A nanobody against a Vibrio ATPase

One isoleucine, on a strand of this Vibrio ATPase, is touched by all three binding loops of the starting nanobody. Every structure and outcome here comes from computation, and none from measurement.

Target sequence: MNHRLIDINKAYNGVLMASFAELCQTTRSQNDYIEISREYHTVLLSELPQIDSNNDDAARRFIALVDEFYERNVCLIISAAVPLNELYVGERLSFEFQRCESRLTEMQSQDYLSREHLA

Starting nanobody: QVQLVESGGGLVQTGDSLRLSCAASGRTFSKYIMGWFRQAPGKERELVAAIIVSSGATYYADFAKGRFTISRDNAKNMLYLRMSSLKPEDTAVYYCAAIPPRRGLIILEEMDYWGQGTQVTVSS

Here is the predicted structure of the unmutated complex.
Amino acid sequence: MNHRLIDINKAYNGVLMASFAELCQTTRSQNDYIEISREYHTVLLSELPQIDSNNDDAARRFIALVDEFYERNVCLIISAAVPLNELYVGERLSFEFQRCESRLTEMQSQDYLSREHLA
Amino acid sequence: QVQLVESGGGLVQTGDSLRLSCAASGRTFSKYIMGWFRQAPGKERELVAAIIVSSGATYYADFAKGRFTISRDNAKNMLYLRMSSLKPEDTAVYYCAAIPPRRGLIILEEMDYWGQGTQVTVSS
Repeated sequence: MNHRLIDINKAYNGVLMASFAELCQTTRSQNDYIEISREYHTVLLSELPQIDSNNDDAARRFIALVDEFYERNVCLIISAAVPLNELYVGERLSFEFQRCESRLTEMQSQDYLSREHLA
Repeated sequence: QVQLVESGGGLVQTGDSLRLSCAASGRTFSKYIMGWFRQAPGKERELVAAIIVSSGATYYADFAKGRFTISRDNAKNMLYLRMSSLKPEDTAVYYCAAIPPRRGLIILEEMDYWGQGTQVTVSS
């Protein structure tokens, strides 16, 4: 079990708050994101930078995080330095990150469904 | 739809404290994610602090940590920003902003609703 994420700043009724550095610029694996997605329904990920080719490890972790949150319907709140389509400016992960951007775009259009709010 | 009206700006001196207020119209205040932004002349608008109104979870930009406090009063539909230890570089127009919760992804810099802003000027 990877409990190191539990010590990250703020957890309120299933809401986790953590920086990009804490979640994606540390030694984390997909198992960490699975555990987060089971425990929290909402995650605020702060200080999301533009990711260049010197940070492909962080880009891979971010892709894994988005994949898990997408699959588990975790609400992702981000504070980002650049628009989504400028997030990754490296080369080695361009295809994988395009898929990630498509998921992020889909998640952005995925607000409540009319059946949830009787709208 | 929500309407946001800021107040409490003004001219202050370095080291002073100031509390900004934002009155939000509408019965869904408690469901919003809200924030304070600022824009200095010639600069991009930047996030100062945000709050998930329902849970009370807060986020602060690095320059605001330890000096600024975001809070809300759900009974009055009010959002506040208490600013202390003010510096000339805090001079800006301060905006209240809100976005309804969405499932999936919310980007704090892309809020849906914005107030007209209140000027804060910090003199040396």

Numbering is sequential along each chain rather than by an antibody scheme. That isoleucine is target I77, and the binder's CDR3 forms backbone hydrogen bonds with its neighbours, L76 and I78. Edits always name binder residues. Each variant is made from the reference, meaning the best design so far.

1. S55D+I107N changes a CDR2 serine that grazes target Y12 and V15, and a CDR3 isoleucine resting on target I78 and L84. Predicted engagement fades sharply, so the reference stays. N107 keeps target I78 but loses L84, and binder E109 loses its bond to target A80. A polar amide probably suits this greasy patch poorly, though D55 may share the blame.

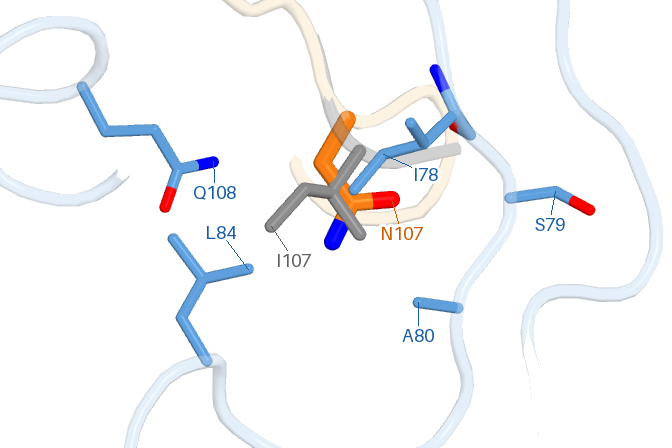
I107N beside target I78, A80 and L84, with the old side chain gray, the new one orange and target residues blue. In every panel, a dashed line is a polar contact in that particular model; only those that persist from model to model count as bonds in the text.

2. L105P+I107V alters that isoleucine and a CDR3 leucine nestled in a pocket of target L76, I78, L104, M107 and Q108. The model says the interface weakens, and neither edit is kept. Proline has no backbone NH, and the bonds from binder 105 to target M107 and binder 104 to target L76 disappear. Those losses and the shorter reach of V107 plausibly both matter.

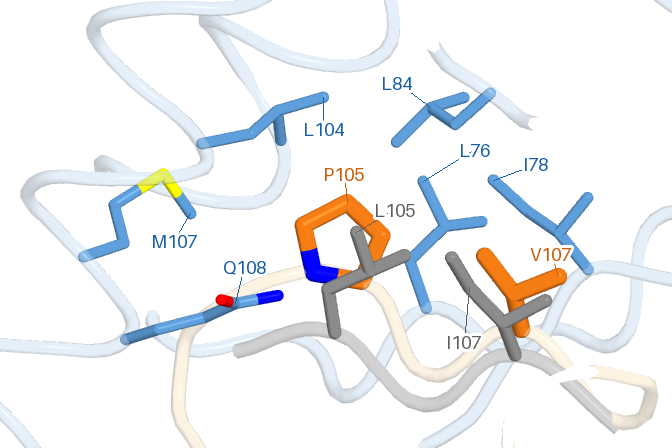
L105P+I107V among target L76, I78, L84 and M107.

3. R102N+L105I replaces a CDR3 arginine lying against target D111, along with the pocket leucine. Binding is predicted to weaken, and the reference stands. N102 meets target Q110 instead, while I105 retains leucine's contacts and adds target L84. The contacts offer no clear explanation.

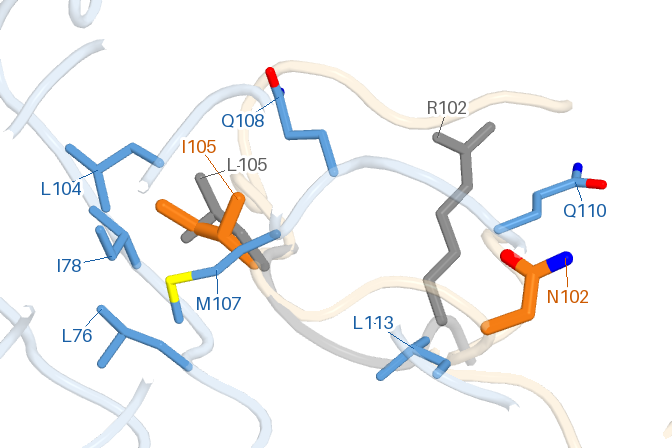
R102N+L105I with target L76, I78, M107 and Q110.

4. R102Y+I106M+E109H edits CDR3 where R102 touches target D111, I106 lies over I77, and E109 hydrogen-bonds to S79 and the A80 backbone. Modelled engagement falls steeply, and the edits are dropped. M106 holds its strand contacts, but Y102 and H109 hardly reach the target. The pose shifts, taking binder I33 and I52 off target I77. Losing the bonds at 109 may contribute.

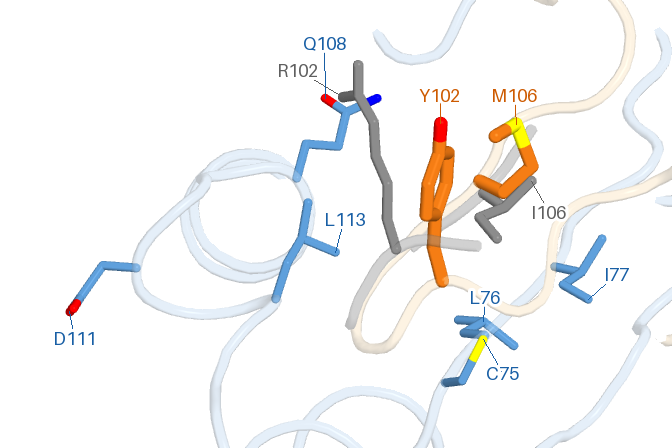
R102Y+I106M near target C75, I77 and D111.

5. R102G+L105F+I107F removes the side chain touching target D111 and puts aromatic rings in place of the pocket leucine and the isoleucine on target I78 and L84. The model rates the interface about the same, so the reference is unchanged. F105 adds target L84 but lacks the backbone bond to M107, and F107 meets target I78, A80 and P83. The rings seem to fit, though gains and losses may cancel.

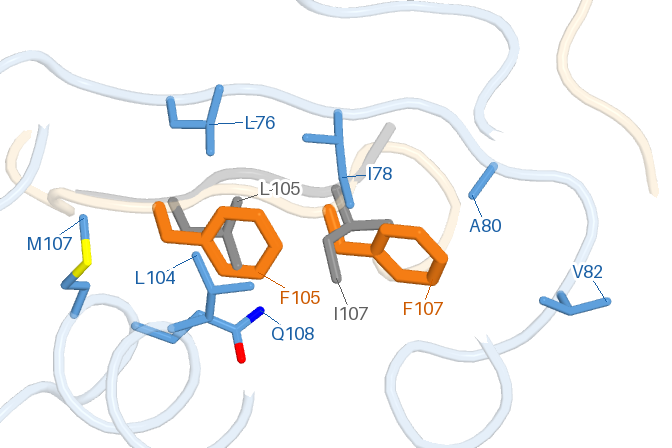
L105F+I107F against target L76, I78, A80 and L104.

6. S55F+R102M+L105R changes the serine near target V15, the arginine on target D111 and the pocket leucine. Predicted binding is far weaker, and nothing carries forward. The binder cannot be placed reliably, so its contacts are unknown. Burying arginine's charge in a hydrophobic pocket is a plausible cause.

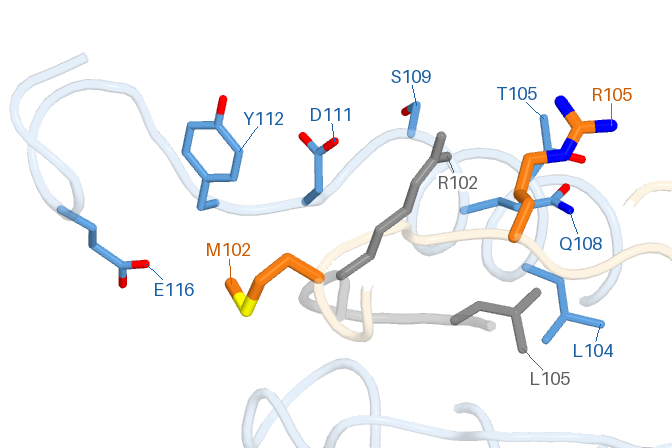
R102M+L105R laid onto the reference pose, near target L104, Q108 and D111.

7. G104R+L105F changes the pocket leucine and the glycine before it, whose only contact is a backbone bond to target L76. Predicted engagement intensifies, and this becomes the reference. R104 lies against target Y70, N73, M107, Q110 and Y112, adding hydrogen bonds to Q110 and the Y70 and M107 backbones. F105 keeps leucine's contacts and reaches target L84, which binder I107 releases. Either the added bonds or a fuller pocket could explain the gain.

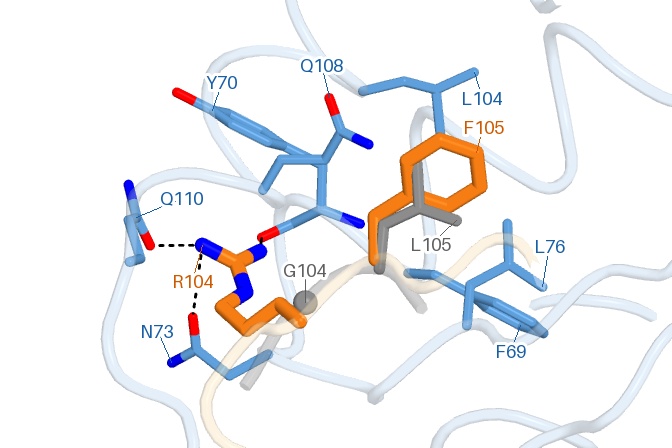
G104R+L105F with target Y70, N73, L76, L104 and Q110.

8. S55T+Y59I+F105D alters the serine skimming target V15, a CDR2 tyrosine on target M17, L44 and S46, and the pocket phenylalanine. The model says the interface weakens greatly, so the reference holds. No dependable pose emerges. Aspartate probably pays heavily for leaving water to sit among hydrocarbons, and losing the tyrosine may add to the cost.

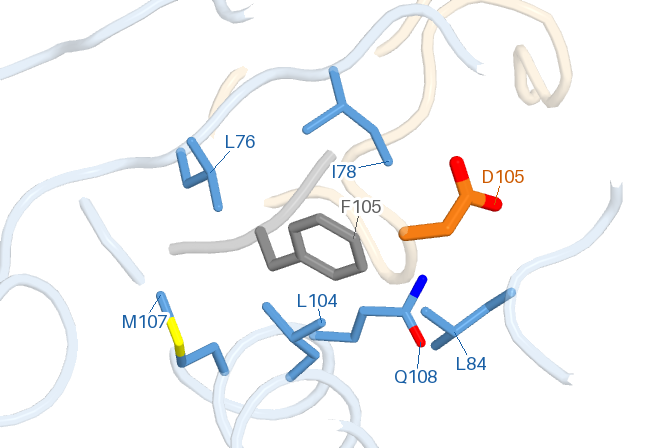
F105D laid onto the reference pose, among target L76, I78, L84 and L104.

9. F105W+E109P enlarges the pocket ring and replaces the glutamate bonded to target S79 and A80. Computed binding is much weaker, and both edits are discarded. The binder's placement is uncertain. Tryptophan may overfill the pocket, or proline may distort the loop while removing its hydrogen bonds.

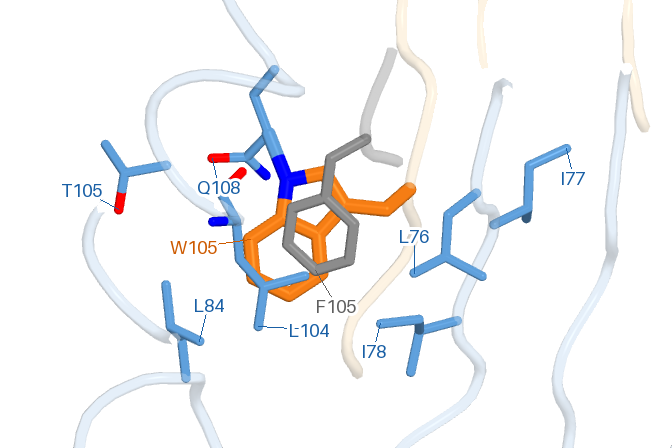
F105W with target L76, I78, L84 and L104.

10. F105L+I106V returns the pocket residue to leucine and shortens the isoleucine over target I77. Expected engagement fades sharply, leaving the reference in place. V106 keeps the strand contacts, but L105 loses target L84 and the backbone bond to M107, while binder I107 trades target I78 for L84. Leucine serves in the starting design, so trimming both neighbours together may be what hurts.

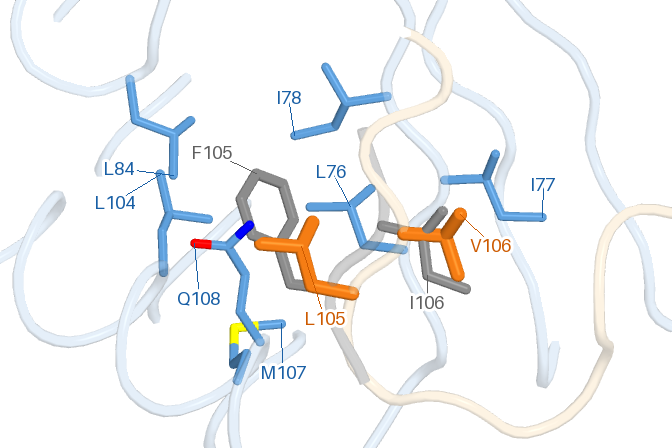
F105L+I106V beside target I77, I78, L84 and M107.

11. S55G+F105D removes the serine side chain near target V15 and swaps the pocket ring for an acid. The model reports a much weaker interface, and the variant is set aside. Again there is no trustworthy pose. Aspartate at 105 is shared with variant 8, which strengthens the inference that this pocket rejects charge.

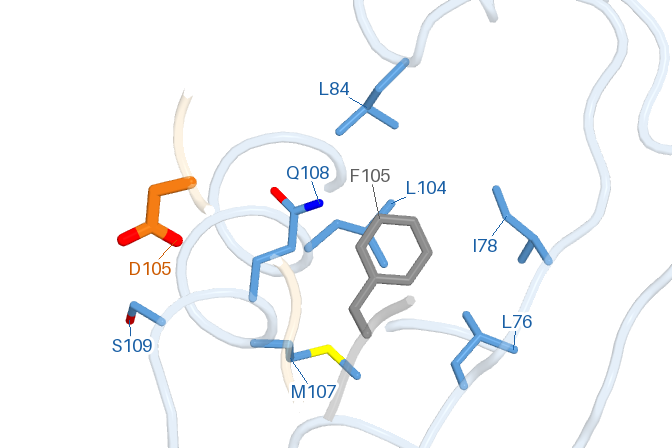
F105D laid onto the reference pose, near target L76, I78, L104 and M107.

12. A57F+T58S+I107T changes a CDR2 alanine on target V15, a threonine brushing target M17, and the isoleucine on target I78. Binding is predicted to weaken, and the edits are not kept. F57 spreads across target K10, A11, Y12, V15 and M17, while S58 and T107 keep the old partners. The contacts do not explain the loss, though polarity at 107 is a suspect, as in variant 1.

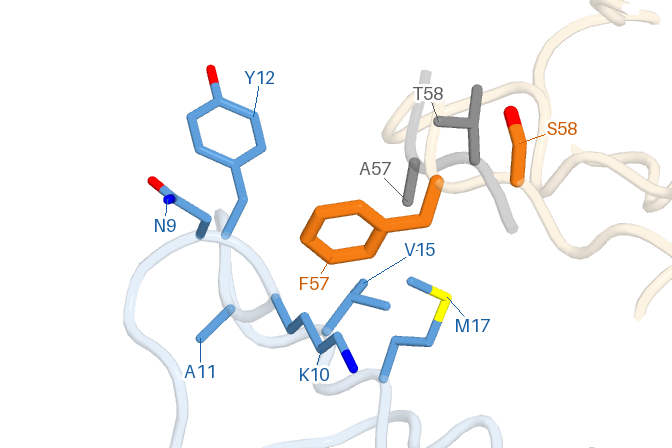
A57F+T58S beside target K10, Y12, V15 and M17.

13. F105S+E109Q shrinks the pocket residue and neutralizes the glutamate bonded to target S79 and A80. Modelled engagement drops steeply, and the reference remains. Q109 preserves those bonds. S105 bonds to the target L76 backbone but loses I78, L84, L104 and Q108, so an underfilled pocket is the likelier cause.

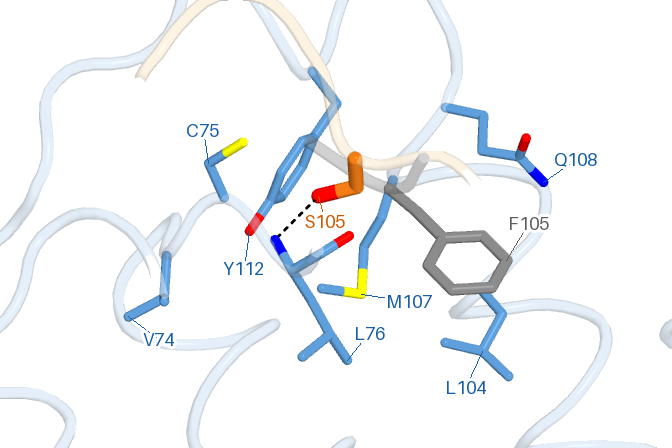
F105S with target L76, L104, M107 and Q108.

14. P101G+R104G replaces a CDR3 proline that skims target Y112 and L113, and the arginine reaching target Y70 and Q110. The model says the interface strengthens, making this the reference. G104 retains only backbone bonds to target L76 and M107, and G101 just brushes target C75. The contacts do not account for the gain. Removing proline may let the loop settle better, but neither edit is tested alone.

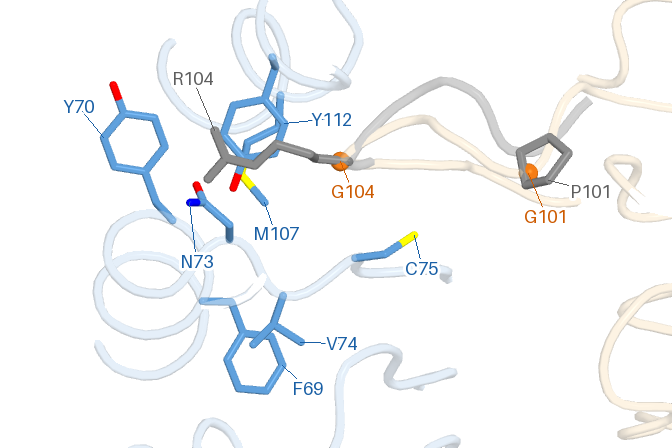
P101G+R104G near target Y70, C75, M107 and Y112.

15. R103I+G104D+I106F changes a CDR3 arginine loosely touching the target around Q108 and Q110, the glycine bonded to target L76 and M107, and the isoleucine over target I77. Predicted binding is far weaker, so the reference stays. No reliable pose is found. An acid near backbone carbonyls, or a bulky ring on the strand, could upset the pairing.

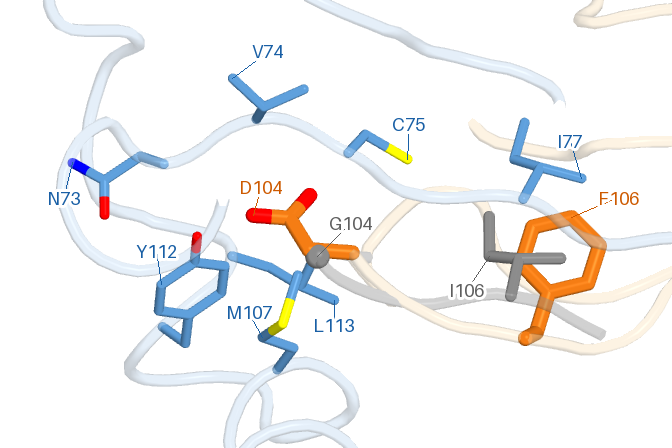
G104D+I106F with target N73, C75, I77 and M107.

16. R103K+L108E changes that loosely held arginine and a CDR3 leucine that covers target I77 and bonds to the I78 backbone. Expected engagement fades greatly, and both edits are dropped. The pose is too uncertain to read. Because lysine conserves the charge at 103, glutamate against hydrophobic target I77 is the stronger suspect.

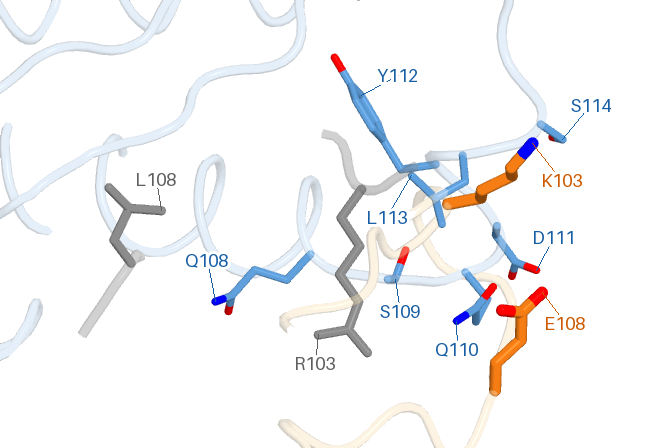
R103K+L108E laid onto the reference pose, with target Q108, Q110 and L113.

17. S55R+G104R+E109Q edits a serine whose backbone now bonds to target N13, the glycine paired with target L76 and M107, and the glutamate at target S79 and A80. The model finds a stronger interface, and all three edits are kept. R55 rests on target N13, V15 and H41 and adds a hydrogen bond to H41. R104 regains its earlier packing and adds bonds to target F69, Y70, N73 and Q110. Q109 keeps the bond to target A80 but loses the one to S79. The arginines' long reach plausibly helps, though no edit is isolated.

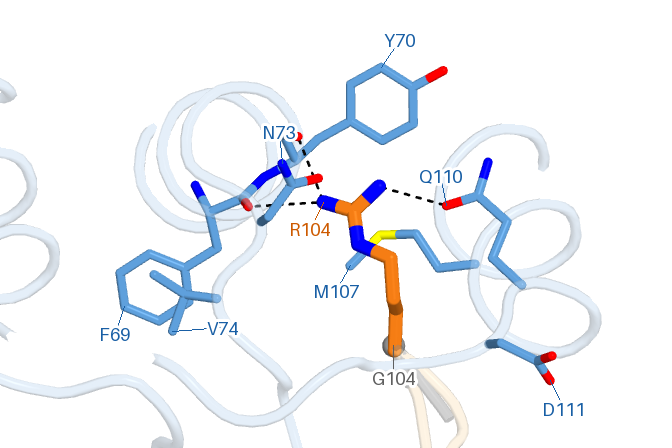
G104R among target F69, Y70, N73, M107 and Q110.

Variant 17 is the best design overall and is predicted to bind far better than the start. It carries S55R+P101G+G104R+L105F+E109Q, and its interface is modelled with confidence.

Final nanobody: QVQLVESGGGLVQTGDSLRLSCAASGRTFSKYIMGWFRQAPGKERELVAAIIVSRGATYYADFAKGRFTISRDNAKNMLYLRMSSLKPEDTAVYYCAAIPGRRRFIILQEMDYWGQGTQVTVSS

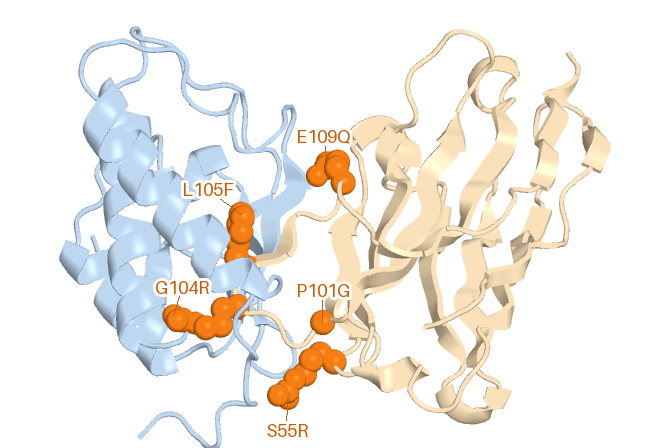
The final complex, with the target pale blue, the binder pale orange and the side chains that differ from the start as orange spheres.

The predictions favor a CDR3 whose backbone, at 104, 106 and 108, pairs with target L76 and I78, with hydrophobic side chains covering that strand. Binder I33, I52, I106 and L108 surround target I77, and binder I107 rests on I78. Position 105 needs a sizeable hydrophobic side chain for the pocket between strand and helix, and phenylalanine occupies it in every improved design.

Around this core, the predictions favor side chains that both pack and hydrogen-bond: arginine at 55 toward target H41, tyrosine at 59 near L44 and E47, and glutamate or glutamine at 109 beside S79 and A80. Position 104 accepts glycine or arginine, with arginine reaching much more of the target, and the best design pairs it with glycine at 101.

Since edits always come in groups, what to avoid is inferred. The predictions disfavor charge, serine, proline or tryptophan at 105, polar residues at 107, an acid at 104 or 108, replacements for I106, and histidine or proline at 109. They favor keeping the core hydrophobic and its backbone pairing intact, with polar side chains at the rim.